Substitutions in a nanobody against a STAS domain-containing protein

Target, a STAS domain-containing protein from Actinomycetota: MGMALVHVTRIGTQVVVRLTGELGDAASAELDRAFDEVRVLASSLVAVDLQDVELVEGAGLDFIARLHACWRVKLLNAPTGLRARLASTG

Starting nanobody, numbered sequentially like the target: DVQLQESGGGLVQAGGSLRLSCAASGSLLDFAVVGWWRQAPGKEREFVARIIDGVIVALADSVKGRFTISIDSAENTLALQMNRLKPEDTAVYYCFAVGRRVYWGQGTQVTVSS

In silico complex, binder last:
């Protein structure tokens, strides 16, 4: 079982979102709460830390797309192939 | 599903003004973020302006002082007032709204001639 955790932290002038585990449709409530936290905290730059992510699909891809629409996003420690999948979704 | 439709694009001389509008099938005030992006030929798309929670406005540095973004809640439209237009503002302008996912309009062409 892949448990999804989304932890949002403000570090100086940027917000860091740490994604852990399997980020699919089962995690949509957790991802929606995390987006709300980012919306309150972020000003311009959001860093997304993917070091401990196991899978990103469905709601997880939508979450990252929502961040990209609103702020400048840096992806940190992205697993192989994820950047290509995100580019194809826009 | 949410539908967004832009209008108000066209051809304008440099120094002129245009007002873009975006109509939404759902209430714009129910979205966490609404705004505009643009894409010029051969370039990556570029952030223009957004409104967070109906009140927090941000504009790209390249358009500050020239563009204004607003929501007309009575008409349920998102507007982008573009003044002192430059040829560099030539692009397709896309309305977007963020709820559970990102929704995009089809785009409206703005062409600024010298």
């Amino acid at each position: 079982m892949g448990m999804a955790l989304v932890h949002v932290t403000r570090i100086g002038t940027q917000v860091v979102v740490r994604l852990t585990g399997e980020l699919g449709d089962a995690a949509s409530a957790e991802l929606d709460r995390a987006f709300d936290e980012v919306r309150v905290l972020a000003s311009s730059l959001v860093a997304v830390d993917l070091q401990d992510v196991e899978l990103v699909e469905g709601a997880g891809l939508d979450f990252i797309a929502r961040l990209h629409a609103c702020w400048r996003v840096k992806l940190l420690n992205a697993p192989t192939g994820l950047r290509a999948r995100l580019a194809s979704t826009g | 599903d949410v539908q967004l439709q832009e209008s108000g694009g066209g051809l304008v001389q440099a120094g002129g003004s245009l007002r873009l509008s975006c109509a939404a099938s759902g209430s714009l005030l129910d979205f966490a973020v609404v705004g505009w992006w643009r894409q010029a030929p051969g370039k990556e798309r570029e952030f223009v302006a957004r409104i967070i929670d109906g009140v927090i406005v941000a504009l790209a540095d390249s358009v500050k002082g020239r563009f204004t973004i607003s929501i007309d809640s009575a008409e349920n439209t998102l507007a982008l007032q573009m003044n002192r237009l430059k040829p560099e503002d030539t692009a397709v302008y896309y309305c977007f709204a963020v709820g559970r996912r990102v929704y995009w309009g089809q785009g409206t062409q703005v062409t600024v001639s010298s």

None of these binders has been made or tested, and all structures and effects on binding are predictions.

Round 1. Problem: The starting nanobody is the reference, the best design so far. What happens with leucine in place of its Val98, in CDR3? Solution: The modelled interaction gets much weaker, and the reference stays. Val98 nestles against Phe35, Arg66 and Cys70 of the target, whereas the leucine variant has no reliably predicted binding position. Both side chains are hydrophobic, so the likely difficulty is shape: leucine reaches farther and branches farther from the backbone.

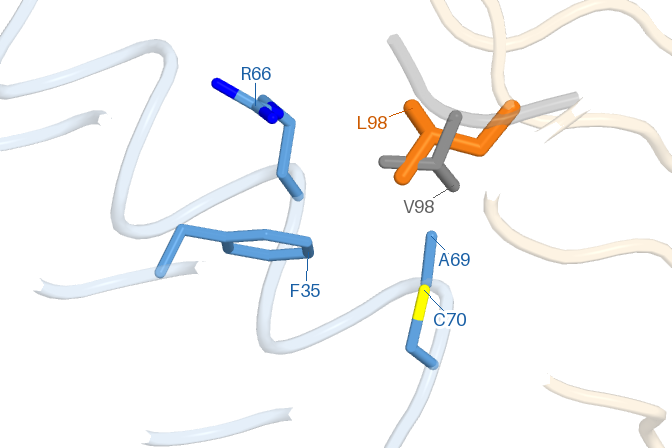
Leucine (orange) in place of binder Val98 (gray), with target Phe35, Arg66, Ala69 and Cys70 in blue. Each close-up shows one of several predicted models, with close polar atoms joined by dashes; some don't hold up in repeat predictions, and the text doesn't count them.

Round 2. Problem: How does the binder fare with threonine in place of Arg50, in CDR2? Solution: The substitution is predicted to be very harmful and is dropped. Arg50 lies against target Cys70 and donates a hydrogen bond to its backbone. With threonine, no dependable complex emerges. Its hydroxyl can form hydrogen bonds too, but on such a short side chain it probably cannot reach the same partner.

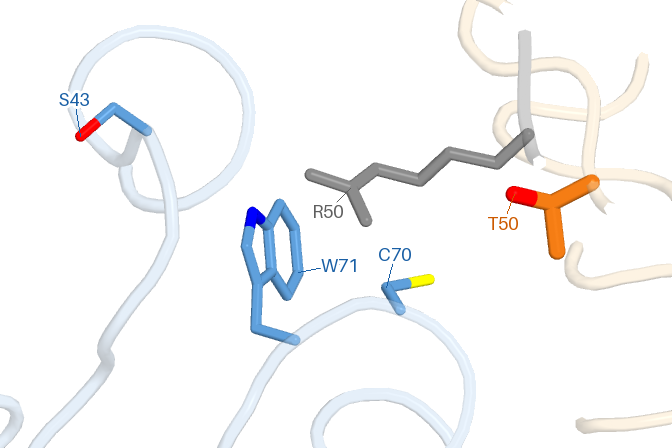
Threonine in place of binder Arg50, with target Ser43, Cys70 and Trp71.

Round 3. Problem: What is the effect of tryptophan in place of Val33, in the binder's CDR1? Solution: It is predicted to destabilize the complex severely, so valine stays. Val33 rests on target Cys70, and with tryptophan the binder's placement becomes uncertain. A large indole ring can bury more surface where there is room for it, but a spot already filled by valine may have none to spare.

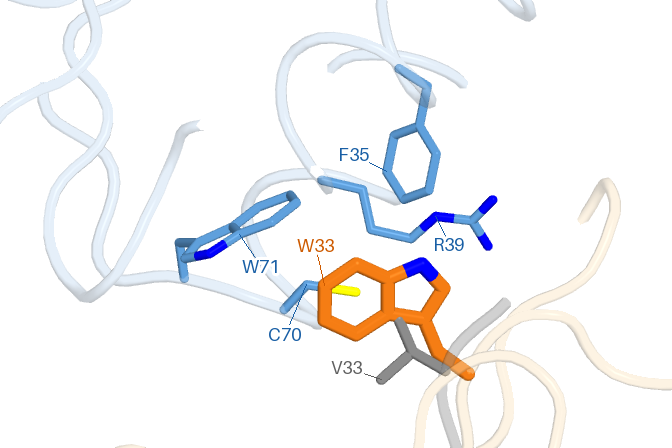
Tryptophan in place of binder Val33, with target Phe35, Arg39, Cys70 and Trp71.

Round 4. Problem: What follows from isoleucine in place of Val102, in the binder's CDR3? Solution: This is computed to be strongly unfavorable, and the reference is unchanged. Val102 sits against Ala65, Arg66 and Ala69 on a target helix. Isoleucine keeps valine's branching and adds just one carbon, yet the variant cannot be docked with confidence. The fit against this helix appears to be very close.

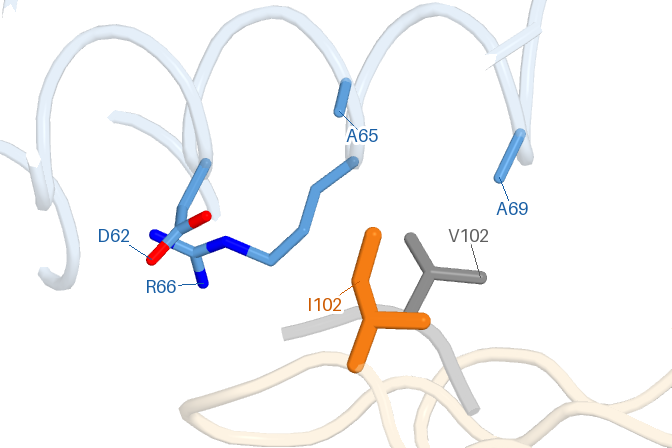
Isoleucine in place of binder Val102, with target Asp62, Ala65, Arg66 and Ala69.

Round 5. Problem: What does aspartate in place of the binder's Arg50 do? Solution: The modelled interaction weakens sharply, and arginine is retained. Where Arg50 touches target Cys70 and bonds to its backbone, aspartate leaves no trustworthy arrangement to inspect. A backbone carbonyl needs a hydrogen-bond donor, which a carboxylate normally lacks. Together with threonine, this suggests that the position needs both reach and a donor group.

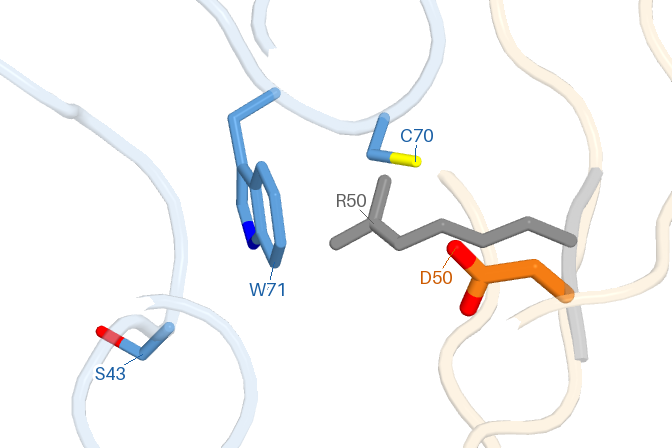
Aspartate in place of binder Arg50, with target Ser43, Cys70 and Trp71.

Round 6. Problem: How does the complex respond to proline in place of Ala32, in the binder's CDR1? Solution: Proline is predicted to stabilize it, and this design becomes the reference. Alanine and proline both lean on target Arg39, so no new partner accounts for the gain. The ring may offer more nonpolar surface to the arginine's hydrocarbon stem, or restrict the loop to a shape suited to binding.

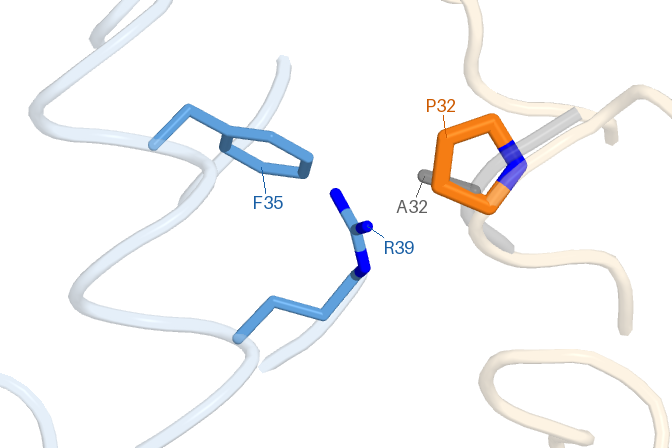
Proline in place of binder Ala32, with target Phe35 and Arg39.

Round 7. Problem: With Pro32 carried forward, what comes of methionine in place of the binder's Phe96, in CDR3? Solution: The modelled interaction gets weaker, so phenylalanine stays. Either residue touches target Ala69, but the surroundings shift. Binder Trp37 loses its hydrogen bond to the Ala69 backbone, and binder Ile52 leaves target Arg39. Meanwhile, binder Pro32 meets target Phe35, and binder Arg50 bonds to the Ala69 backbone. The rigid aromatic ring may seat the binder better than a flexible chain does.

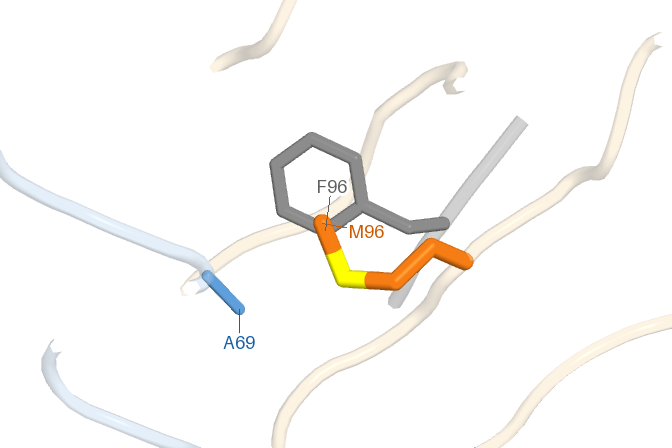
Methionine in place of binder Phe96, with target Ala69.

Round 8. Problem: What is the result of serine in place of the binder's Pro32? Solution: It is predicted to be very harmful, and proline remains. Pro32 lies against target Arg39, while the serine variant has no well-defined position on the target. Serine gives up the ring's rigidity and adds a polar hydroxyl. Since alanine supports a complex without a ring, polarity is plausibly part of the cost.

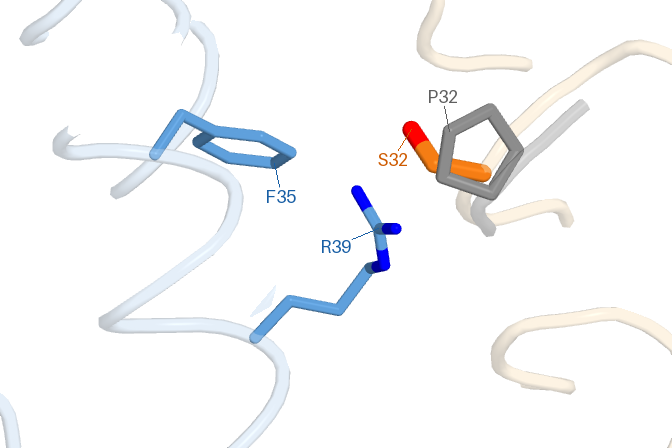
Serine in place of binder Pro32, with target Phe35 and Arg39.

Round 9. Problem: How does arginine in place of Gly99, in the binder's CDR3, affect the design? Solution: The substitution is computed to be favorable and joins Pro32 in a new reference. Both residues hydrogen-bond to target Arg66 through their backbone, and the new side chain gains no target partner. The contacts therefore do not explain the improvement. Replacing a flexible glycine may steady the loop.

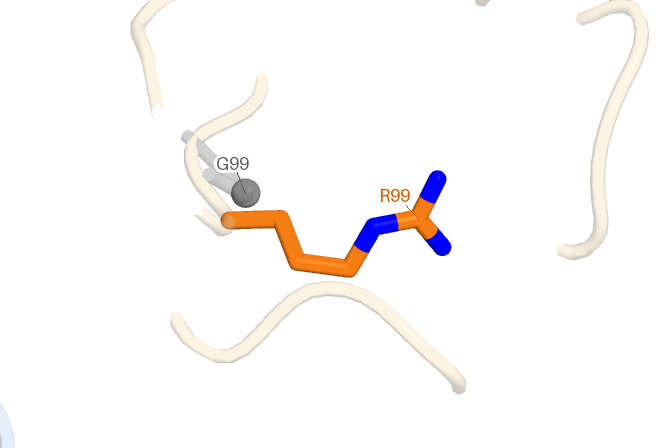
Arginine in place of binder Gly99, with no target residue near enough to be drawn.

Round 10. Problem: What happens with methionine in place of the binder's Val102? Solution: The complex is predicted to be greatly destabilized, and valine is kept. Val102 fits against target Ala65, Arg66 and Ala69, but methionine yields no credible docking. Both the branched isoleucine and the flexible methionine fare badly here, which points to their extra size as the shared problem.

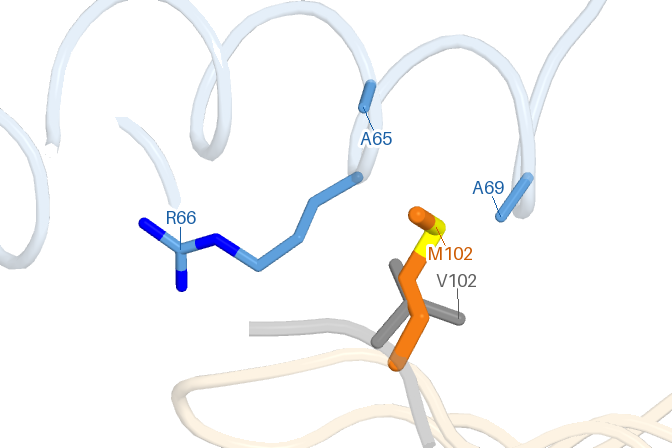
Methionine in place of binder Val102, with target Ala65, Arg66 and Ala69.

Round 11. Problem: What does glutamate in place of the binder's Pro32 bring about? Solution: It is computed to be unfavorable, so the reference keeps proline. Glutamate preserves the contact with target Arg39, adds a salt bridge to it and touches target Phe35. However, it also comes near the like charge of target Asp36. Binder Asp53 stops pressing against Arg39, and binder Arg99 loses its backbone hydrogen bond to target Arg66. Repulsion and these losses seem to outweigh the new ion pair. As with serine, a polar side chain serves less well than proline.

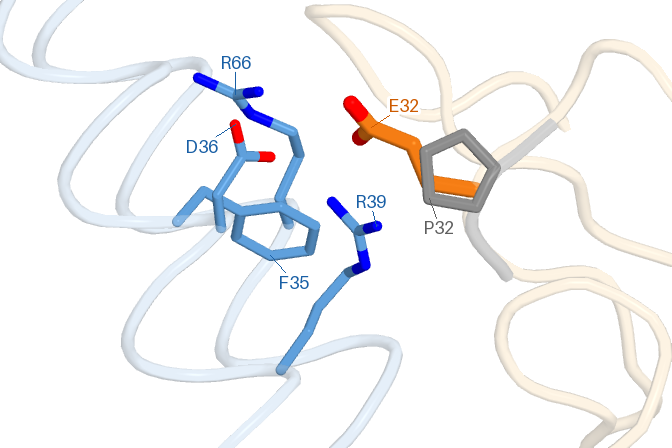
Glutamate in place of binder Pro32, with target Phe35, Asp36, Arg39 and Arg66.

Round 12. Problem: How does the design fare with methionine in place of Phe31, in the binder's CDR1? Solution: The substitution is predicted to be harmless but no real help, and it is not carried forward. Neither side chain makes a lasting contact with the target. That probably explains why this position tolerates an exchange of hydrophobic residues even though its neighbors, 32 and 33, are sensitive.

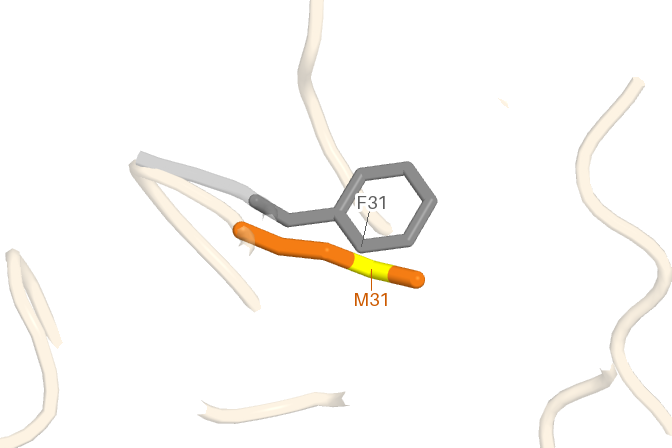
Methionine in place of binder Phe31, with no target residue close enough to appear.

Round 13. Problem: What is the effect of asparagine in place of the binder's Arg50? Solution: The modelled interaction gets weaker, and arginine stays. In this reference, Arg50 hydrogen-bonds to the backbones of target Ser43 and Cys70 and also lies against Cys70. Asparagine keeps only the bond to Cys70. Its amide can donate where aspartate cannot, and extends farther than threonine's hydroxyl, which may be why a defined complex survives. It still seems too short to do all that arginine does.

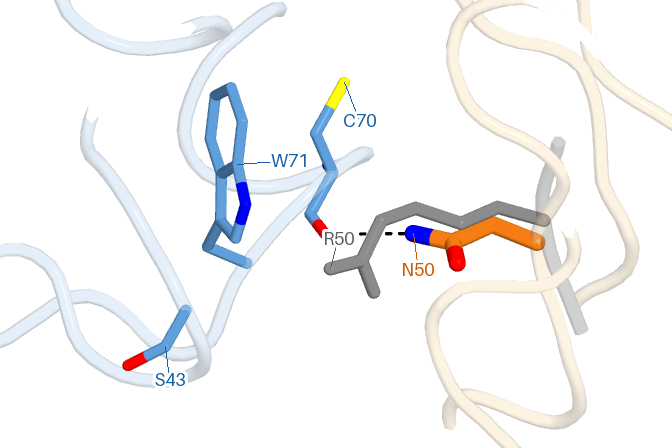
Asparagine in place of binder Arg50, with target Ser43, Cys70 and Trp71.

Round 14. Problem: What follows from lysine in place of Arg100, in the binder's CDR3? Solution: The modelled interaction is essentially unchanged, and the reference stands. Each residue forms a salt bridge with target Asp32 and hydrogen-bonds through its backbone to target Arg66. Lysine is also long and positively charged, so arginine's guanidinium group appears to offer nothing special here.

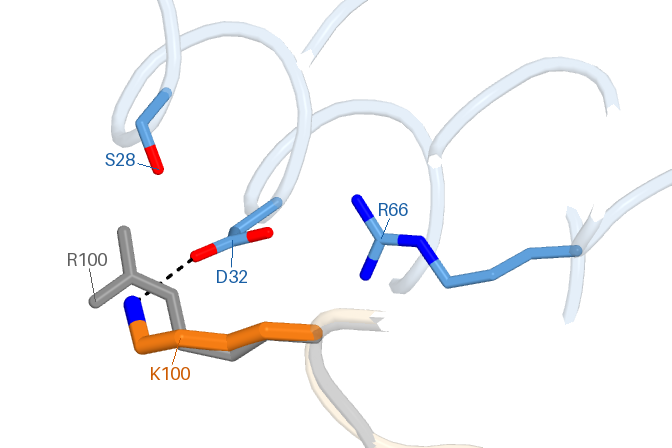
Lysine in place of binder Arg100, with target Ser28, Asp32 and Arg66.

Round 15. Problem: What comes of glutamate in place of the binder's Arg100? Solution: It is predicted to be helpful, and the reference now carries Pro32, Arg99 and Glu100. The backbone hydrogen bond to target Arg66 persists, while the salt bridge with target Asp32 disappears, so the contacts alone do not account for the gain. An exposed salt bridge can be worth little, and a negative charge may suit the neighborhood of Arg66 better than either arginine or lysine.

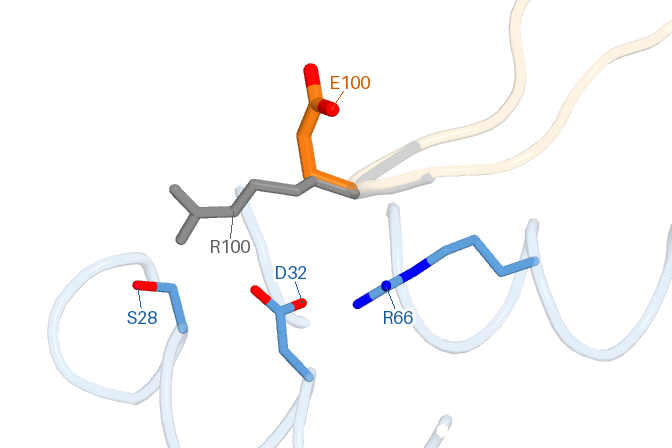
Glutamate in place of binder Arg100, with target Ser28, Asp32 and Arg66.

Round 16. Problem: How does the complex respond to asparagine in place of Arg101, in the binder's CDR3? Solution: The change is computed to be highly unfavorable and is discarded. Arg101 rests against target Asp62, and with asparagine the binder has no reliable placement. A shorter, neutral side chain may lose both that contact and a general attraction to the acidic residue, although this variant cannot separate length from charge.

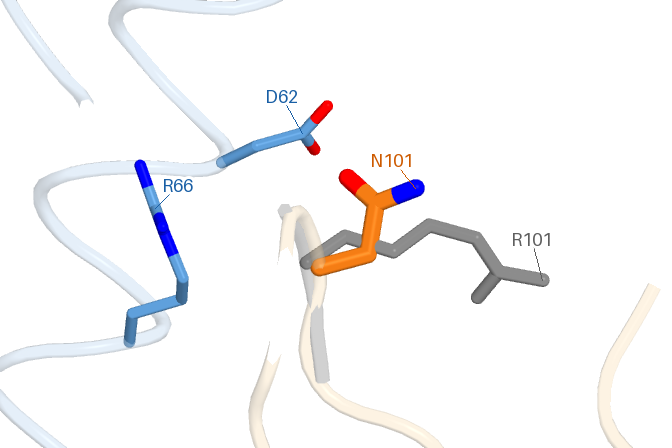
Asparagine in place of binder Arg101, with target Asp62 and Arg66.

Round 17. Problem: With Pro32, Arg99 and Glu100 present, what does leucine in place of the binder's Val98 do? Solution: It is predicted to destabilize the complex severely, so valine remains. Val98 here contacts target Phe35 and Arg66, and leucine again leaves the binding arrangement unresolved. The same result in two backgrounds suggests a local limit on side-chain shape that the neighboring substitutions do not relieve.

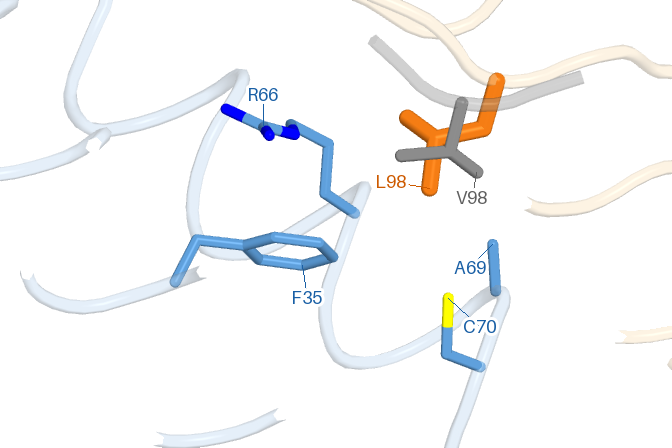
Leucine in place of binder Val98, with target Phe35, Arg66, Ala69 and Cys70.

The best design overall comes from round 15, with proline in place of Ala32, arginine in place of Gly99 and glutamate in place of Arg100. Its modelled interaction is much stronger than that of the starting nanobody, and its interface is predicted with confidence.

Final nanobody: DVQLQESGGGLVQAGGSLRLSCAASGSLLDFPVVGWWRQAPGKEREFVARIIDGVIVALADSVKGRFTISIDSAENTLALQMNRLKPEDTAVYYCFAVRERVYWGQGTQVTVSS

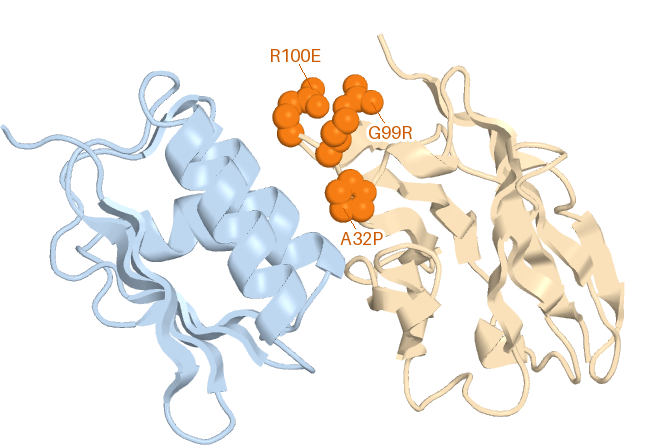
The whole final complex, with the target in pale blue, the binder in pale orange and the side chains that differ from the start as orange spheres.

On this largely helical site, the predictions favor a close fit of compact hydrophobic side chains. They prefer valine at binder position 33 against target Cys70, at 98 against Phe35 and Arg66, and at 102 against Ala65, Arg66 and Ala69. Every enlargement tried at these positions is predicted to be very harmful. Target Ala69 is best met by the binder's aromatic Phe96, alongside framework Trp37, which touches it and hydrogen-bonds to its backbone.

Beside target Arg39, the predictions favor a rigid, nonpolar proline at binder position 32 over alanine, serine or glutamate. Binder Asp53 supplies a salt bridge to Arg39, and binder Ile52 contacts both Arg39 and target Trp71, though neither binder position is varied. Binder position 50 appears to need a long hydrogen-bond donor for the Cys70 backbone, and position 101 does better with arginine than asparagine against target Asp62. Binder positions 99 and 100 hold target Arg66 through their backbones, with arginine and glutamate the preferred side chains for reasons that remain uncertain.

The predictions argue against adding bulk at the three valines, shortening Arg50 or Arg101, and placing a polar residue at binder position 32. They also caution against judging a design by its salt bridges, since the computed interaction weakens when one is gained at position 32 and strengthens when one is lost at position 100.